# A helical minibinder against a Treponema acylphosphatase

The target, an acylphosphatase from Treponema sp.: MKKRMQYRFTGTVQGVGFRYTACHLAAALSLTGWVYNDWDGSVLMQAQGEEENLLLLLQRLELNDRFIQIEQIEQEELPFDANERSFEVKD

The starting binder, 76 residues long: SRRRRRALRRARRQLRNNRADYRFMRRVYRGRLEDSELAAILSEDEDSRRLFLRNMRRARRKIRRLRRRIRELLRR

## The site

The site centres on the target's Q14–G17 loop and the helix after it, which presents R19, Y20, T21, H24 and L25. The target's R60 and N64–F67 loop lie at one edge, and its W39 and D91 at another.

The binder's helix 1 meets the Q14–G17 loop, a connecting loop covers the target's F67, and helices 2 and 3 rest against the target's helix. All structures and binding effects here are computed, not measured, and reflect how a structure prediction model judges the interface.

Each mutant is compared with the current lead, initially the starting design. Replacements are always in the binder, and they carry forward only if the mutant becomes the lead.

## Helix 1 and its neighbours

R13->E/L38->Y is predicted to destabilize the complex severely, and the model cannot place the binder reliably. In the lead, the binder's R13 lies against the target's W39, and its L38 sits among the target's Y20, T21 and H24. Tyrosine may be too bulky there, or the charge reversal may be costly, but without a dependable structure neither idea can be checked.

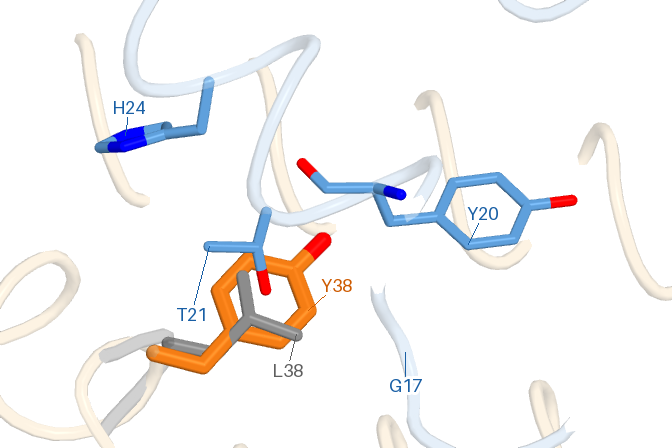
L38->Y beside the target's G17, Y20, T21 and H24, with the old side chain gray, the new one orange and target residues blue. The close-ups each come from a single predicted structure, whose polar contacts are dashed; the discussion ignores those that don't recur across predictions.

With D21->E/F24->L, computed binding goes down. The binder's D21 hydrogen-bonds to the backbone of the target's G17 and forms a salt bridge with its R19, and glutamate keeps both. Leucine at 24 still reaches the target's V16 and F67 but loses G17. A longer acid and a smaller hydrophobe may simply fit this loop less closely.

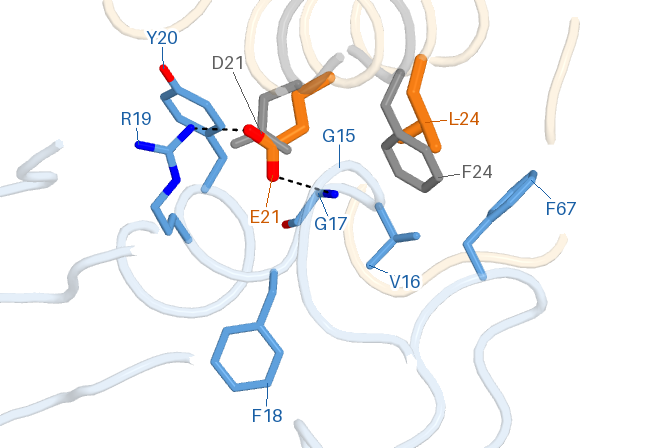
D21->E/F24->L with the target's G15–Y20 segment and F67.

N17->S/S36->A is expected to hurt. The binder's residue 17 only grazes the target either way, while alanine at 36 gives up serine's contact with the target's F67. Elsewhere, the binder's E37 loses its backbone hydrogen bond to the target's D65, and its E44 loses a salt bridge to the target's R60. New polar contacts also form, so the cause is unclear.

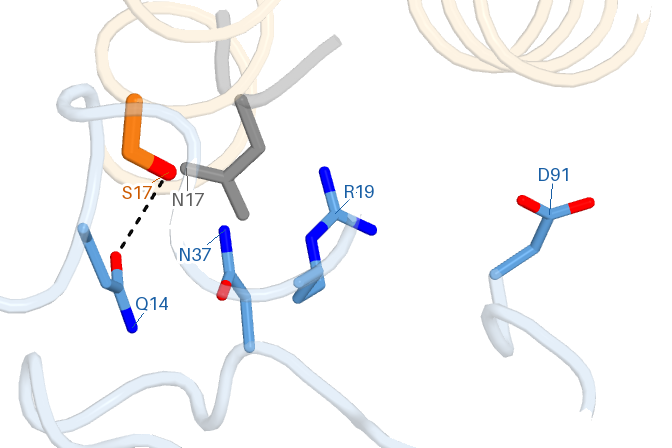
N17->S near the target's Q14, R19, N37 and D91.

## The connecting loop and helix 2

Predicted binding is improved by L33->I/I41->L, and this mutant becomes the current lead. The binder's residue 33 still rests on the target's F67, and residue 41 on the target's H24 and L25. Leucine generally suits a helix better than isoleucine does, which might contribute, but the contacts themselves do not explain the gain.

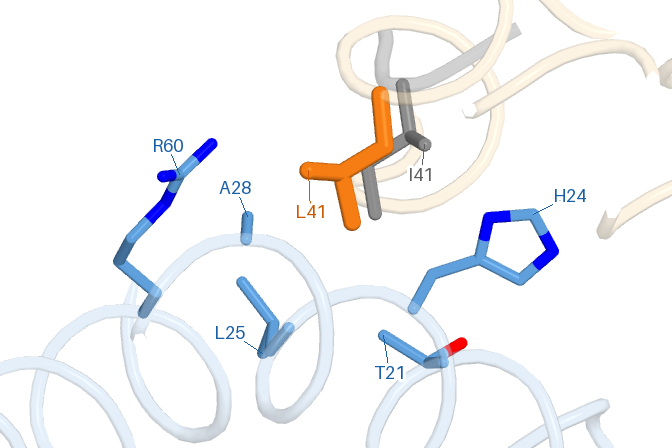
I41->L with the target's T21, H24, L25, A28 and R60.

F24->Y/E37->P is expected to reduce affinity. Tyrosine keeps the ring's contacts and adds a hydrogen bond to the target's D65. The binder's E37 spans the target's T21, L25, R60 and D65, whereas proline reaches only L25, and the neighbouring binder loop loses contacts with the target's R66 and F67. Poorer coverage of this edge is a plausible cause, though tyrosine may share the blame.

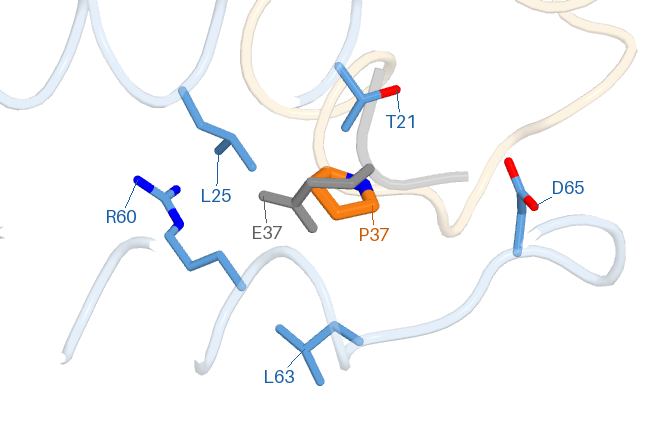
E37->P with the target's T21, L25, R60 and D65.

## Around the target's R19 and Y20

Computed binding falls sharply with D21->S/M25->V. In the current lead, the binder's D21 hydrogen-bonds to the backbone of the target's V16 and G17 while pairing with its R19. Serine retains only a hydrogen bond to that arginine, and valine at 25 still touches the target's Y20. A carboxylate can accept bonds from backbone NH groups and balance a positive charge at once, so its loss probably matters most.

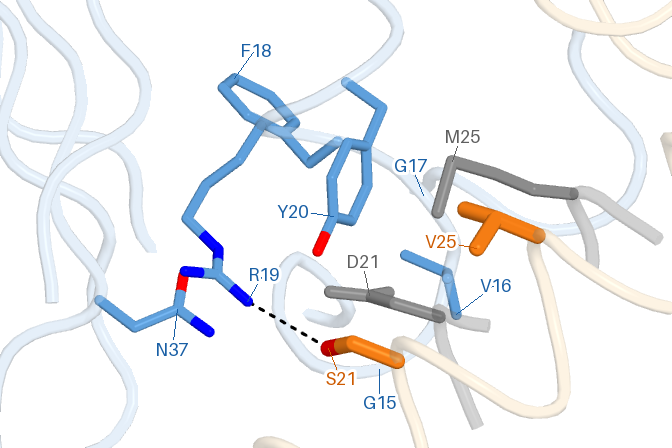
D21->S/M25->V with the target's G15–Y20 segment and N37.

N17->E/A59->S leaves predicted binding about the same. Glutamate trades a hydrogen bond to the target's Q14 for one to the backbone of its G15, while still touching Q14. Serine at 59, like alanine, only brushes the target's Y20. The exchange looks roughly even, and the lead stays.

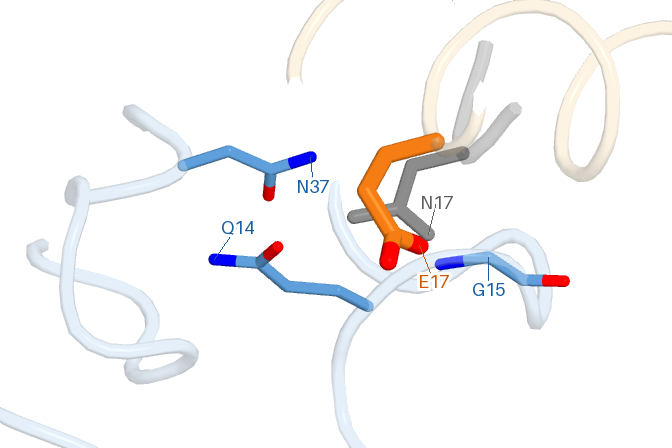
N17->E beside the target's Q14, G15 and N37.

I33->L/N55->D is predicted to destabilize the complex strongly. Leucine restores the starting residue at 33 and still meets the target's F67. Aspartate at 55 stays against the target's Y20 and gains a hydrogen bond to its H24, but the binder's L41 and F52 both lose that histidine. A charge partly shielded from water may cost more than the new bond repays, although the reversion could also contribute.

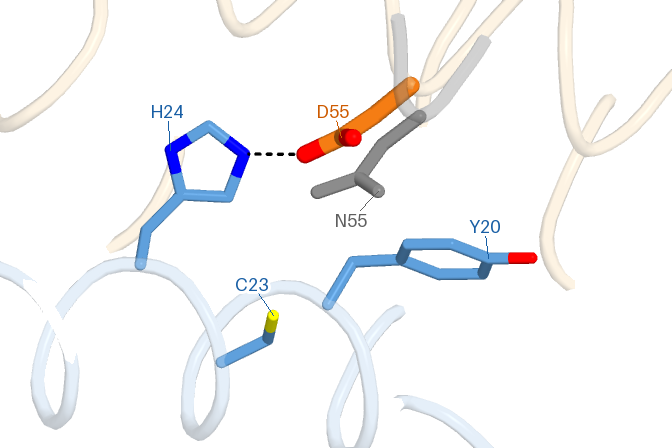
N55->D with the target's Y20, C23 and H24.

For N18->H/L38->V, predicted binding is reduced. Histidine keeps asparagine's hydrogen bond to the target's R19 and adds bonds to its Y20 and D91. Valine, however, gives up leucine's seat against the target's Y20 and H24, and the binder's E37 and F52 lose contacts too. Looser packing at the centre seems to outweigh extra polar bonds at the edge.

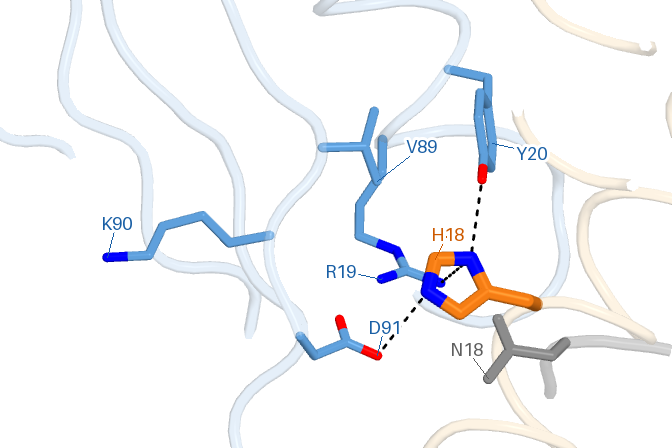
N18->H with the target's R19, Y20 and V89–D91.

R10->K/D21->V is expected to hurt badly, and no trustworthy bound arrangement emerges. The binder's R10 lies against the target's W39 in the lead, and lysine at least preserves its charge. Valine can make none of D21's side-chain bonds to the target's loop or R19, which makes it the likelier culprit.

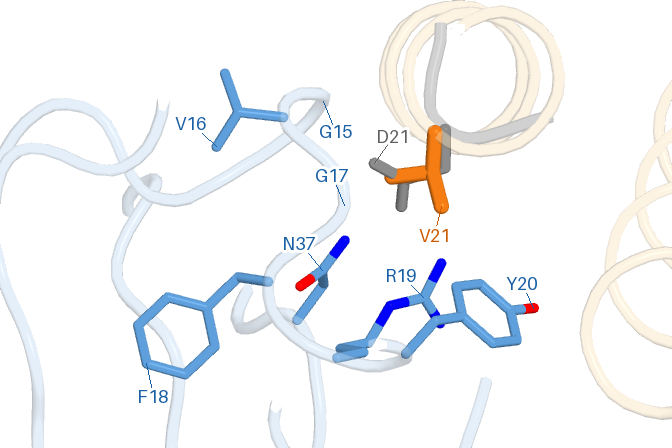
D21->V, laid onto the current lead's pose, with the target's G15–Y20 segment and N37.

## The target's exposed rings

Computed binding goes down for M25->Y/S48->H. Tyrosine keeps methionine's contact with the target's Y20, and both new side chains touch and hydrogen-bond to the target's H24, which the binder's S48 hardly reaches. Meanwhile, the binder's F52 loses that histidine. Two added rings may crowd a surface that is already well covered.

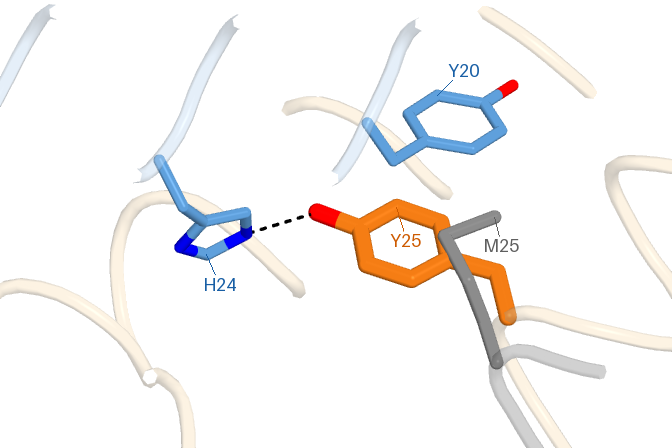
M25->Y beside the target's Y20 and H24.

Q14->H/A59->Q is predicted to destabilize the complex. Both positions have little contact in the lead. Histidine now leans on the target's W39, and glutamine hydrogen-bonds to the target's Y20. However, the binder's D21 loses its contact with that tyrosine, and its K62 loses a bond to the backbone of the target's D91. The additions may displace better interactions.

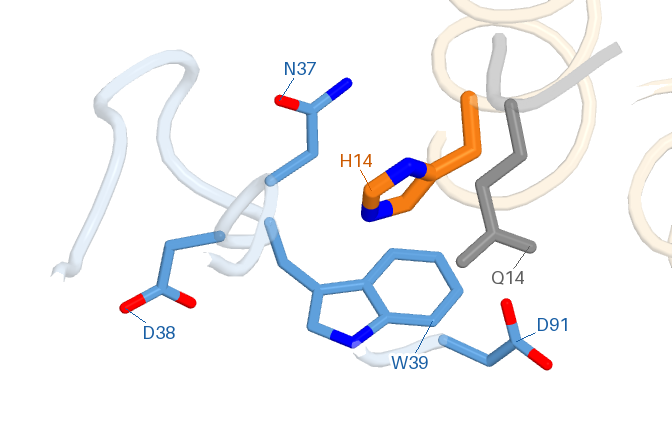
Q14->H near the target's N37, D38, W39 and D91.

With I33->M/F52->D, predicted binding is greatly reduced. Methionine still covers the target's F67, but aspartate scarcely reaches the target's H24, where the binder's F52 rests in the lead. The binder's E37 also loses packing against the target's T21 and R60. Putting a short, charged side chain in place of a hydrophobic ring may unsettle how the binder's helices sit.

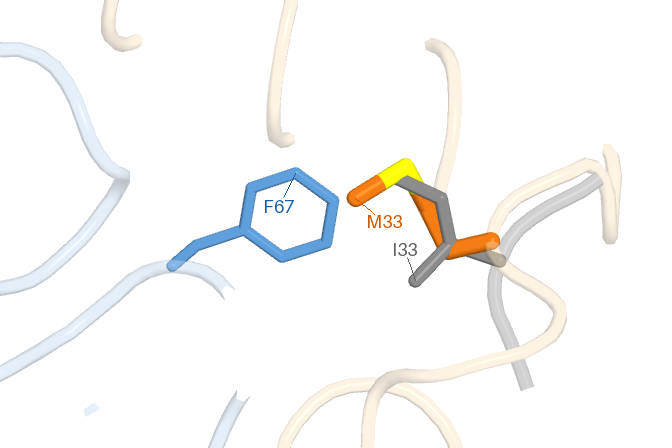
I33->M against the target's F67.

## Helix 2 and the target's T21, L25 and R60

E37->I/L41->A is expected to enhance affinity, and it takes over as the current lead. Isoleucine gives up the salt bridge with the target's R60 and the backbone bond to its D65, yet touches the target's T21, L25, R60 and N64. Alanine keeps only the target's H24, and the binder's L38 regains the target's T21.

This patch offers methyl groups and the hydrocarbon stem of an arginine, so a hydrophobe that covers it may be worth more than an ion pair. The smaller residue at 41 may also let the helix settle, and the two effects cannot be separated.

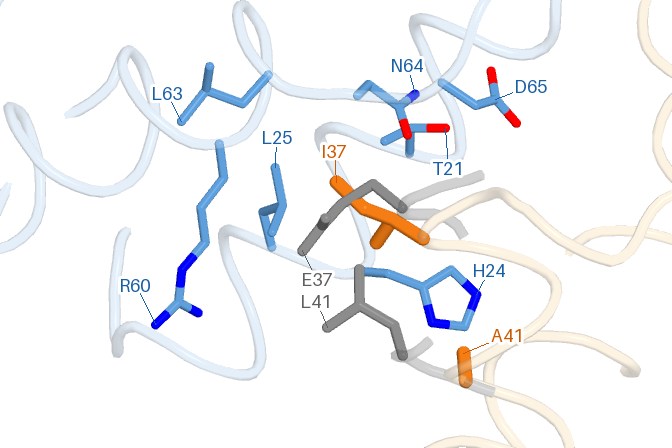
E37->I/L41->A with the target's T21, H24, L25, R60, N64 and D65.

## Helix 3

Computed binding hardly moves with M56->I/K62->I, so the lead is kept. The binder's residue 56 has no lasting contact in either form. Isoleucine at 62 removes a positive charge near the target's R19 and touches its D91, but forfeits a hydrogen bond to the backbone of its V89. These effects may cancel.

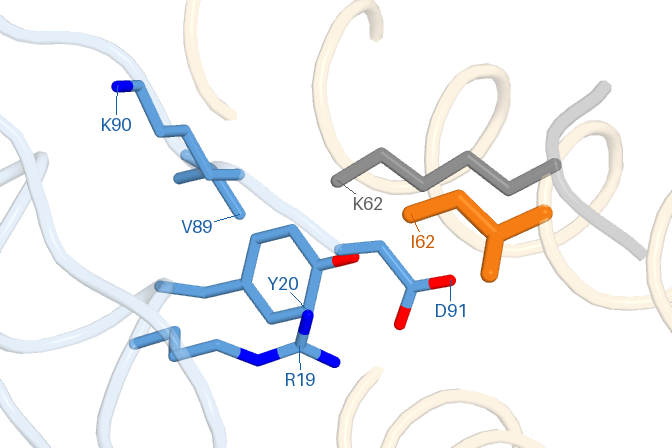
K62->I with the target's R19, Y20 and V89–D91.

L51->A/N55->S is expected to hurt. The binder's L51 covers the target's C23 and H24, and alanine is too short to hold either. Serine at 55 still meets the target's Y20. The binder's L38 and F52 also lose the target's H24, suggesting that L51 supports a cluster around that ring.

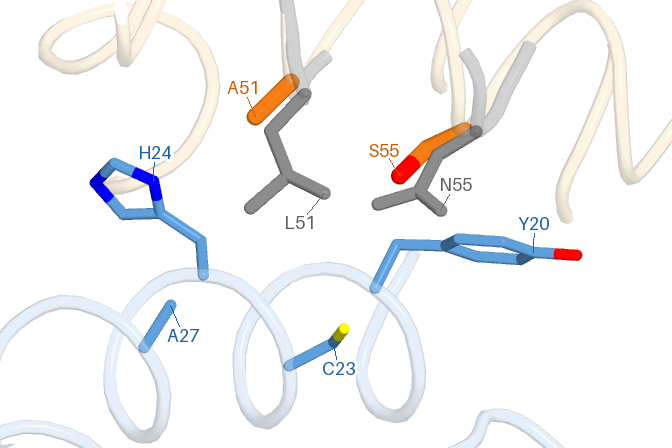
L51->A/N55->S with the target's Y20, C23, H24 and A27.

Predicted binding drops steeply with A20->S/L51->S. Serine at 20 keeps alanine's contact with the target's G15 and adds a hydrogen bond to its backbone. Serine at 51 loses the target's C23 and H24, and the binder's L38 and F52 again let go of the histidine. The repeated pattern points toward a need for hydrophobic bulk at 51.

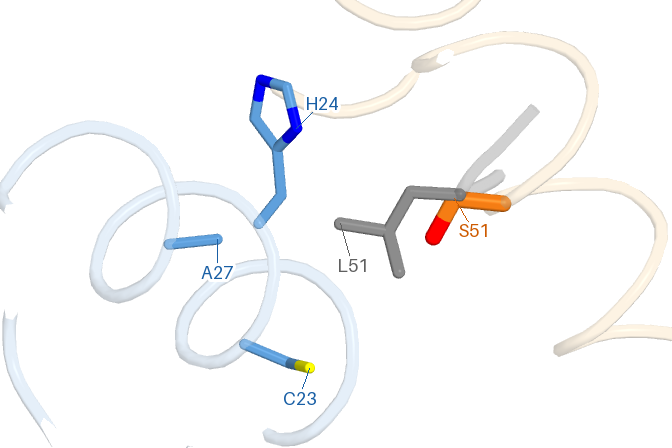
L51->S near the target's C23, H24 and A27.

N55->S/K62->I leaves predicted binding essentially unchanged, and the lead stands. Serine keeps contact with the target's Y20, and isoleucine again touches the target's D91. Since both mutants containing K62->I are about neutral, N55->S appears tolerated, which implicates L51->A in the earlier decline.

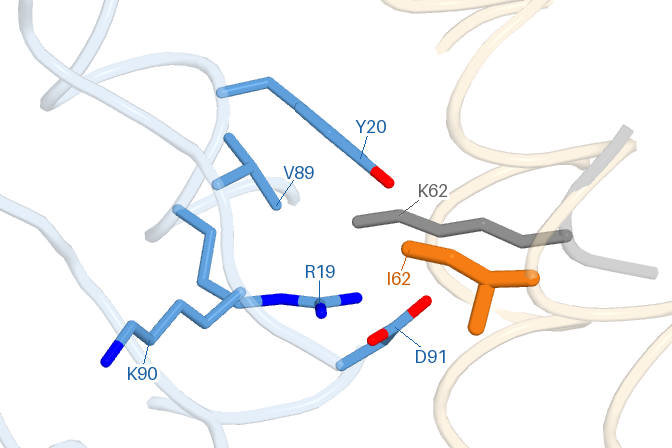
K62->I beside the target's R19, Y20 and V89–D91.

## The final complex

The best design overall carries L33->I/E37->I/I41->A relative to the start, with position 41 passing through leucine on the way. Its interface is modelled with confidence, and its predicted binding is far better than the starting design's.

The final sequence: SRRRRRALRRARRQLRNNRADYRFMRRVYRGRIEDSILAAALSEDEDSRRLFLRNMRRARRKIRRLRRRIRELLRR

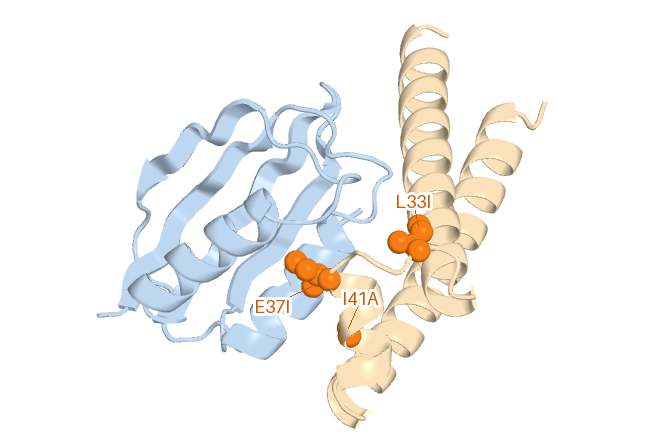
The whole final complex, with the target pale blue, the binder pale orange and the side chains that differ from the start as orange spheres.

## What this target wants

The predictions favor a polar anchor beside a broad hydrophobic contact, though paired replacements make most single-position lessons inferences. The anchor is the binder's D21, which engages the target's V16–G17 backbone and R19. Mutants with serine or valine there fare far worse, and even the one with glutamate falls short.

Around the target's Y20, C23 and H24, the predictions favor keeping the binder's M25, L38, L51 and F52, with a small neutral polar residue at 55. The binder's F24 and I33 supply hydrophobic cover for the target's F67. Against the target's T21, L25 and R60, the preferred combination is isoleucine at 37 with alanine at 41. The binder's positions 56 and 62 appear more forgiving.

The designs predicted to bind best avoid acids at 52 and 55, small residues at 51, proline at 37, and extra rings crowding the target's H24. Added hydrogen bonds repeatedly accompany weaker predicted binding when existing packing is lost, so the predictions favor protecting that packing first.